The starting design is a 72-residue helical minibinder that lays its third and fourth helices against a mostly helical face of a TIGR02444 family protein from the Brucella/Ochrobactrum group. All structures and effects on binding here are computed rather than measured, each outcome reflecting how a prediction judges the interface.

Target: MDDIERHSALWSFMLQLYAKPGIPAALLSLQDNYAIDVPFYLAVLHAVTTDRYVTAKALSALYAEIQEWREEVVIPLRIVRKTLKVHAWATRFENTGAFRETIKSAELNAERIEVDVLEKLIPIYFSVDSIDDKPNILAVSLMFLNVFGFPALDQLPADAEFVARTLASNH

Starting design: MSAREQVIEVLDEMYEAADSPEEKARILEIKEAFLKSDDPQEFFFRYADYLAGYPADVMYRFYYAIRDAADD

Folding the sequences together gives this model.
């Protein structure tokens, strides 16, 4: 079925979360301080809120599916967008602003592709057939940071705890 | 196109696609609230649950608008 009539629980989740006070600032801080891929992080947290079992191995394998797209397409577009905001030509030549808007649109379309792919892949990598404890969102948030660059962390940073506790209180 | 203009465009498209006078009236109410809003974050928080009931393409465009306002 085509995207025209498709409802997406993941996109709804991301919009609803991003609309909450303090959440955009916390996610930006996590991106800046821990190099978090925010769309990927939110997709993983959504999986937890829908009772999917998340393991460190599955998390790494899922990221590997989208890693080249992010590194080779999304991030380069983001760099161009940020460069165009402060480039010397931006204050001298008006049409650079319109070009920056085109780049912003391309970057976000590339993120949309990443998110749509994640929504399809998550059921393959994160099972609902938990035999044991359902992973809690605080534990998965820490696991995420441990897997993606910070294996020595034993406590959630304040911004990650804030996001996780906000999600824990909403269901 | 600016984040504000994109929100208005999406709301207008929702209005045209709506099948009932009740839904059209609700969308106009939301658009009027958006146009008067001094705080886009508070606007999105107020209406997020209603907006989240729409198809993925609508959600992506609203998510983009919130992200753009927060990042710029």
């Amino acid at each position: 079925m085509d995207d025209i009539e498709r409802h997406s629980a993941l996109w709804s989740f991301m919009l609803q979360l991003y609309a909450k006070p303090g959440i955009p600032a916390a996610l930006l801080s996590l991106q800046d301080n821990y190099a978090i891929d925010v769309p990927f992080y939110l997709a993983v947290l959504h999986a937890v809120t829908t009772d999917r079992y998340v393991t460190a191995k599955a998390l790494s394998a899922l990221y590997a599916e989208i890693q080249e797209w992010r590194e080779e397409v999304v991030i380069p577009l983001r760099i161009v967008r940020k460069t165009l905001k402060v480039h010397a030509w931006a204050t001298r030549f008006e049409n650079t602003g319109a070009f920056r808007e085109t780049i912003k649109s391309a970057e976000l379309n590339a993120e949309r592709i990443e998110v749509d792919v994640l929504e399809k892949l998550i059921p393959i990598y994160f099972s609902v057939d938990s035999i044991d404890d359902k992973p809690n969102i605080l534990a998965v948030s820490l696991m995420f940071l441990n897997v993606f660059g910070f294996p020595a962390l034993d406590q959630l940073p304040a911004d990650a705890e804030f996001v996780a506790r906000t999600l824990a209180s909403n269901h | 196109m600016s984040a504000r203009e994109q929100v208005i465009e999406v709301l207008d498209e929702m209005y045209e696609a709506a099948d009932s006078p009740e839904e059209k009236a609700r969308i106009l109410e939301i658009k009027e609230a958006f146009l008067k809003s001094d705080d886009p974050q508070e606007f999105f928080f107020r209406y997020a649950d209603y907006l989240a009931g729409y198809p993925a393409d609508v959600m992506y465009r609203f998510y983009y608008a919130i992200r753009d306002a927060a990042d710029d």

On binder helix 3, Q41 hydrogen-bonds to the backbone of target Y18, A19 and K20, while A52 rests on target S12 and Q16. Helix 4 sets M59, F62, Y63 and I66 against a hydrophobic patch formed by target W11, M14, L15 and Y18. Binder D57, R67 and D68 form salt bridges with target R112, E111 and K104, respectively. This is the initial working design.

The first mutant, Y64I, underperforms badly in silico. Y64 on helix 4 lies against target L108, and with isoleucine the binder cannot be placed with confidence. The smaller, branched side chain may fit poorly in this sequence context, but there is no reliable pose to confirm that.

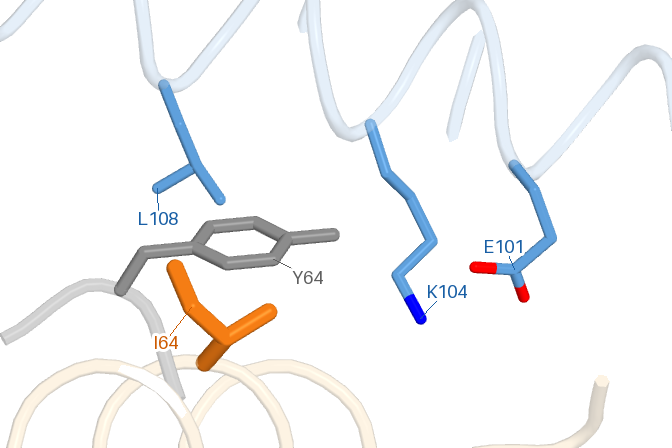
Y64I near target E101, K104 and L108, with the old side chain gray, the new one orange and target residues blue. Throughout, dashed lines are the polar contacts of just the one model drawn; only those that persist from model to model count as bonds in the text.

L51A is predicted to bind far more weakly. This helix 3 leucine only grazes target L15, yet trimming it leaves the binding mode uncertain. So slight a contact hardly explains the loss, and the leucine may instead support the binder's own fold.

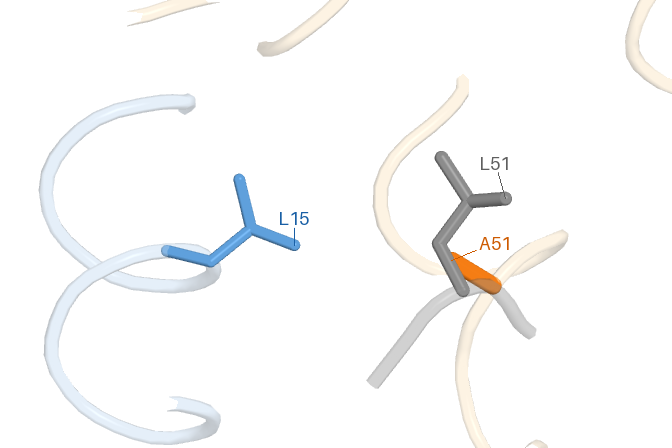
L51A laid onto the earlier design's pose, beside target L15.

F62W and A70L together come out far behind in the prediction. On helix 4, F62 rests against target L15 and A70 just reaches target P24. Both edits add bulk, and no dependable complex emerges. Crowding is plausible, though neither edit can be singled out.

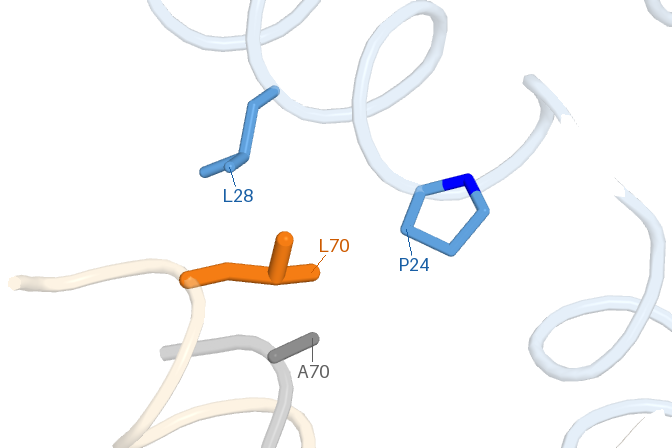
A70L with target P24 and L28.

P55R is expected to reduce affinity sharply. P55, in the loop before helix 4, skims target I4, R6 and H7, whereas the mutant has no clear placement. Arginine could loosen a turn that proline holds rigid, or be repelled by target R6.

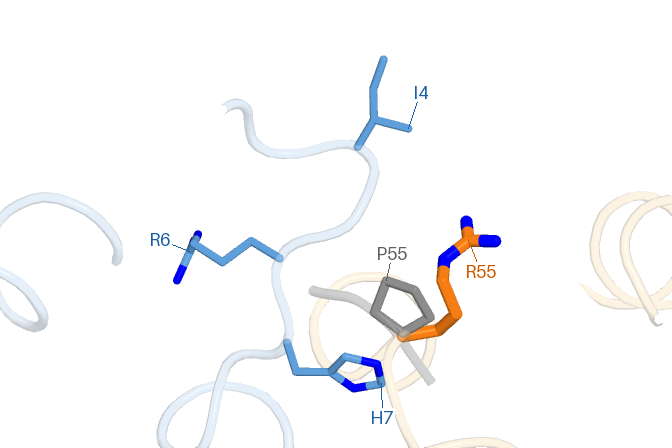
P55R overlaid on the earlier design's pose, with target I4, R6 and H7.

R67P heavily underperforms the working design in silico. R67 leans on target Y18 and pairs with target E111, despite the nearby positive charge of target R78. Proline can form no salt bridge and tends to break helices, either of which could explain why the predicted pose becomes unreliable.

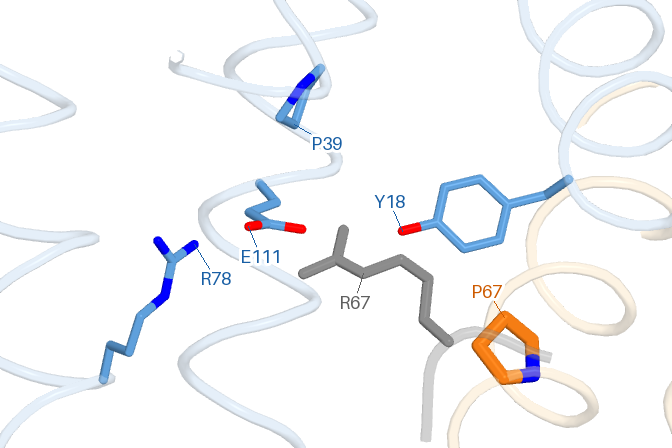
R67P set on the earlier design's pose, among target Y18, P39, R78 and E111.

F45Y leaves predicted binding about the same. Either ring on helix 3 covers target A19, K20 and P21, and the added hydroxyl gains no hydrogen bond to the target. The working design is still the starting sequence.

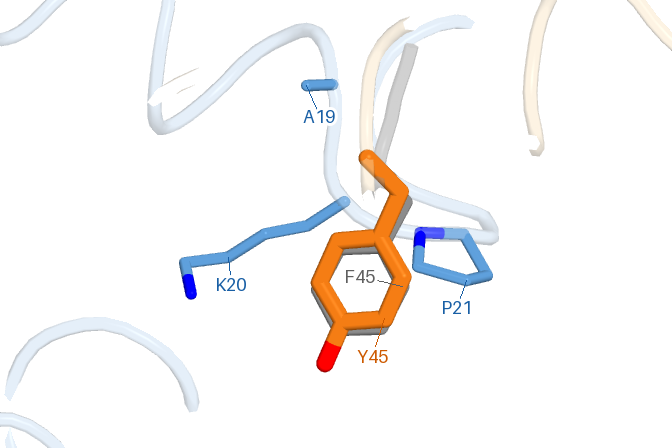
F45Y against target A19, K20 and P21.

Y54Q comes out ahead in the prediction and is kept. This loop residue only brushes target H7, whether aromatic or amide. Elsewhere, binder Q41 loses its hydrogen bond to target K20, and binder D57 and D72 lose salt bridges to target R112 and K85. The contacts do not explain the gain.

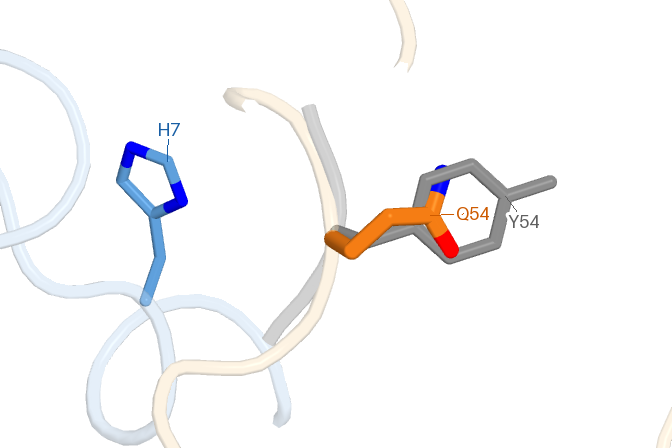
Y54Q next to target H7.

With I66V, predicted binding is much weaker than in the new working design. Valine, a carbon shorter, still meets target Y18, but binder M59 comes away from target L15. Binder Y60 switches its hydrogen bond from target R112 to N109, and the polar links to target K20 and R112 return. These apparently cannot make up for looser hydrophobic packing, and isoleucine stays.

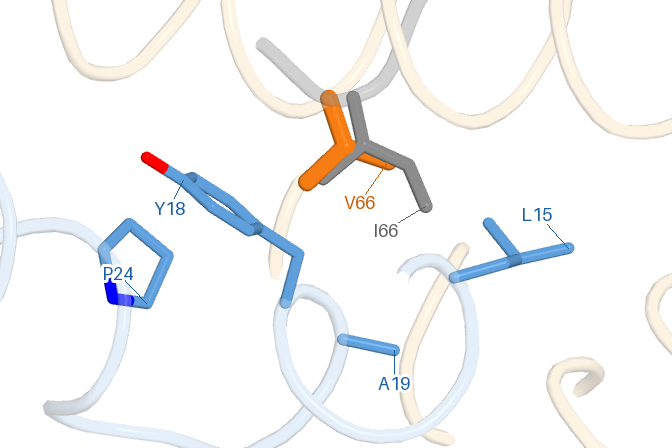
I66V with target L15, Y18, A19 and P24.

A52T falls far behind in the prediction and is dropped. Alanine sits close enough for its backbone to hydrogen-bond with target S12. Threonine touches target L15 and Q16 but leaves S12, and binder D49 loses its hydrogen bond to target Q16. The branched side chain probably needs more room than this close approach allows.

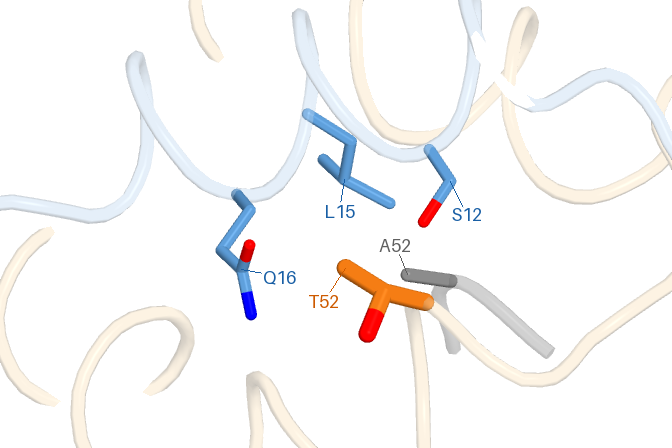
A52T facing target S12, L15 and Q16.

Y60A is expected to enhance affinity and joins the working design. Alanine gives up the tyrosine's hydrogen bond to target R112 but still touches both that residue and target W11. Binder A56 now reaches target W11 too, and Q41 regains its bond to target K20, while M59 leaves target S8. Removing the ring may let helix 4 settle more comfortably.

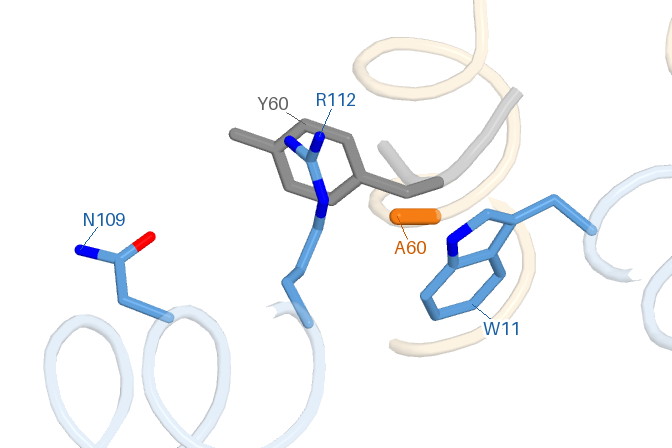
Y60A with target W11, N109 and R112.

D68S outperforms the working design in silico and is carried forward. Near the end of helix 4, the salt bridge to target K104 gives way to side-chain and backbone hydrogen bonds with the same lysine. Binder Y64 gains contact with target R112 and D72 pairs with target R100, though A56 leaves target W11. The benefit may lie in this wider adjustment as much as in the serine's own bonds.

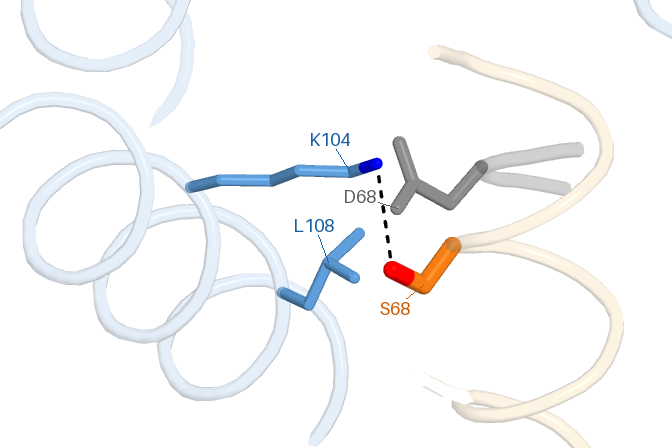
D68S beside target K104 and L108.

S68M comes out about level in the prediction, so serine stays. Methionine replaces the hydrogen bonds with packing against target R81 and K104. Binder R67 and D72 gain salt bridges to target E107 and R81, but R67 also nears the like charge of target R81, and Y64 loses packing on target E111 and R112. Gains and losses seem to cancel.

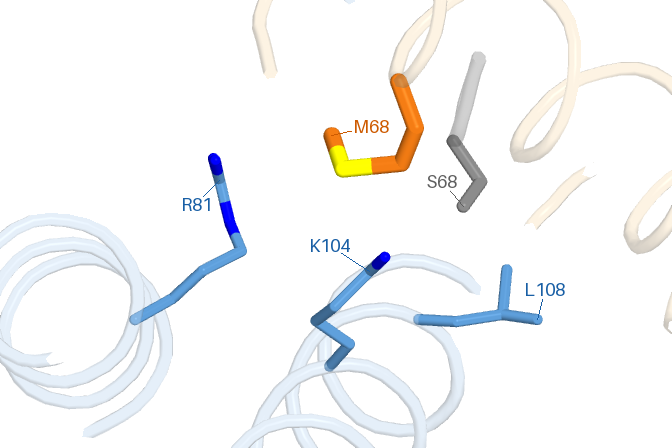
S68M with target R81, K104 and L108.

The mutant combining Y64I and I66L is predicted to bind more tightly, and both edits are kept. Y64 touches target W11, L108, E111 and R112 and bonds to the R112 backbone, whereas I64 fits against target L108, N109 and R112. L66 keeps target Y18 and adds A19, and binder F44 and Y63 close onto target L15. Better hydrophobic packing may outweigh the hydrogen bonds lost to target Q16, Q31 and K104. Since Y64I alone does so poorly in the starting design, its effect appears to depend on I66L, the edits kept in between, or both.

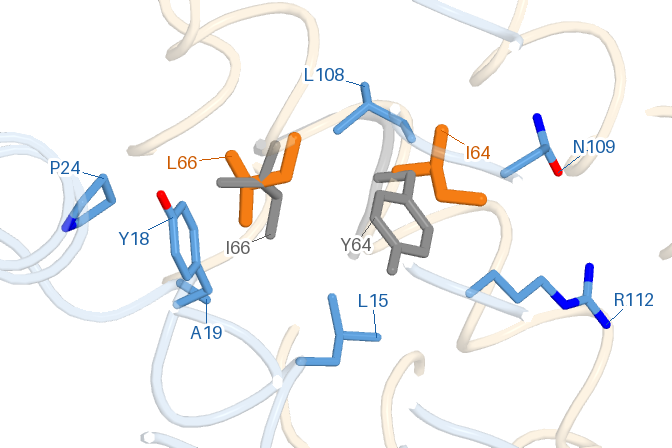
Y64I and I66L with target L15, Y18, A19, P24, L108, N109 and R112.

A52I with D57F is expected to reduce affinity greatly and is discarded. A52 nestles against target S12, L15 and Q16, and D57 on helix 4 pairs with target R112, but the mutant yields no trustworthy pose. Isoleucine may crowd the site as threonine seems to, while phenylalanine removes a complementary charge. Their effects cannot be separated.

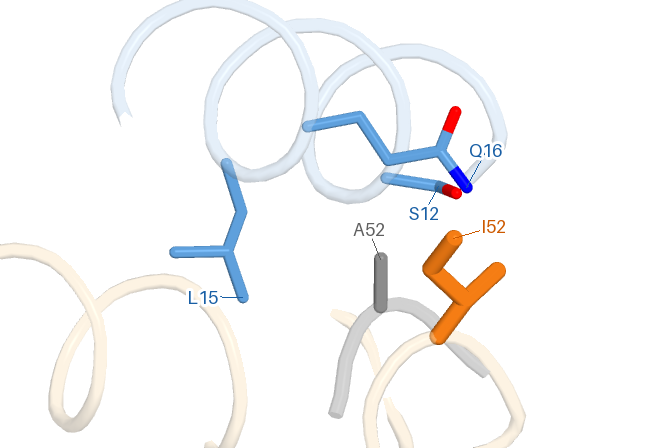
A52I laid onto the earlier design's pose, with target S12, L15 and Q16.

Pairing F62L with D72N makes little difference in silico, and neither is adopted. Leucine maintains the phenylalanine's hydrophobic contact with target L15. At the binder's C-terminus, neutral asparagine loses the packing and salt bridge with target K85 but retains the backbone hydrogen bond to target R100.

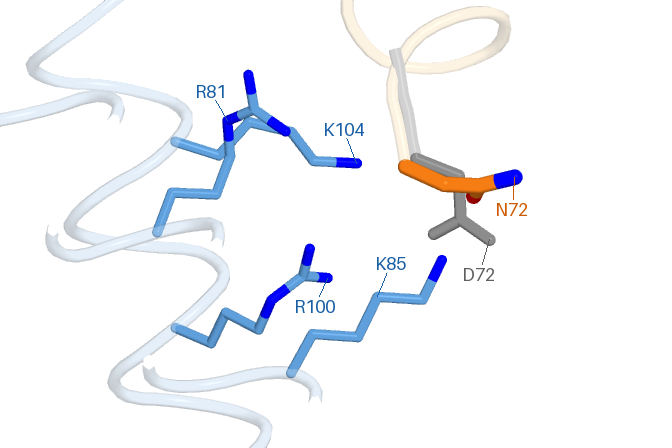
D72N in the double mutant, with target R81, K85, R100 and K104.

D72N alone also leaves expected affinity about unchanged, and aspartate stays. Again the link to target K85 goes and the bond to target R100 persists. The terminal salt bridge thus looks dispensable, and comparison with the previous mutant suggests that F62L is roughly neutral too.

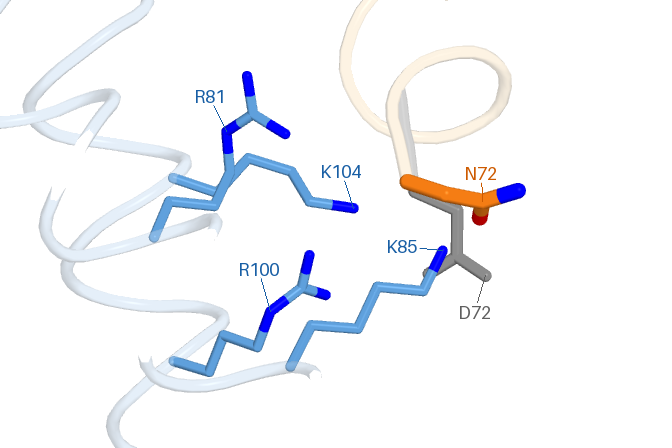
D72N alone, with target R81, K85, R100 and K104.

The best design overall carries Y54Q, Y60A, Y64I, I66L and D68S. It far outperforms the starting design in silico, and its interface is modelled with confidence.

Final design: MSAREQVIEVLDEMYEAADSPEEKARILEIKEAFLKSDDPQEFFFRYADYLAGQPADVMARFYIALRSAADD

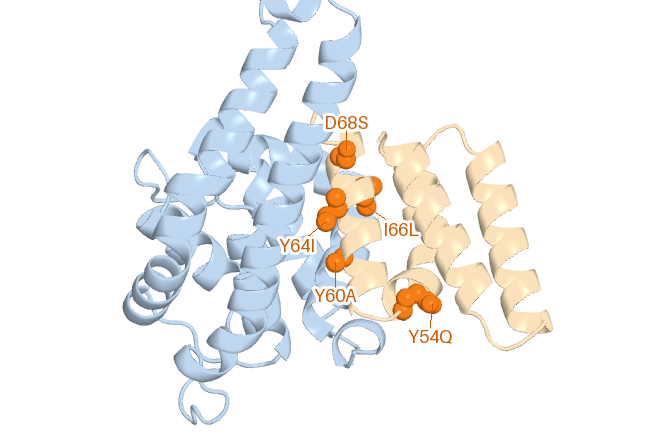
The whole final complex, with the target pale blue, the binder pale orange and side chains that differ from the start as orange spheres.

Against this target, the predictions favor hydrophobic cover for target W11, M14, L15, Y18 and A19, supplied by binder F44, F45, M59, F62, Y63 and L66. Binder position 45 accepts tyrosine and position 62 appears to accept leucine, while position 66 needs an aliphatic side chain larger than valine. Binder I64 suits the surface around target L108, but is favored only in company with other edits. Alanine is preferred at binder positions 52 and 60, glutamine over tyrosine at 54, and serine or methionine over aspartate at 68.

Around this core, the favored design keeps binder Q41 bonded to the target backbone, and D57 and R67 paired with target R112 and E111, while the charge at binder position 72 seems optional. The predictions argue against branched bulk at binder position 52, trimming L51, replacing P55 with arginine, putting proline at 67, and enlarging positions 62 and 70 together.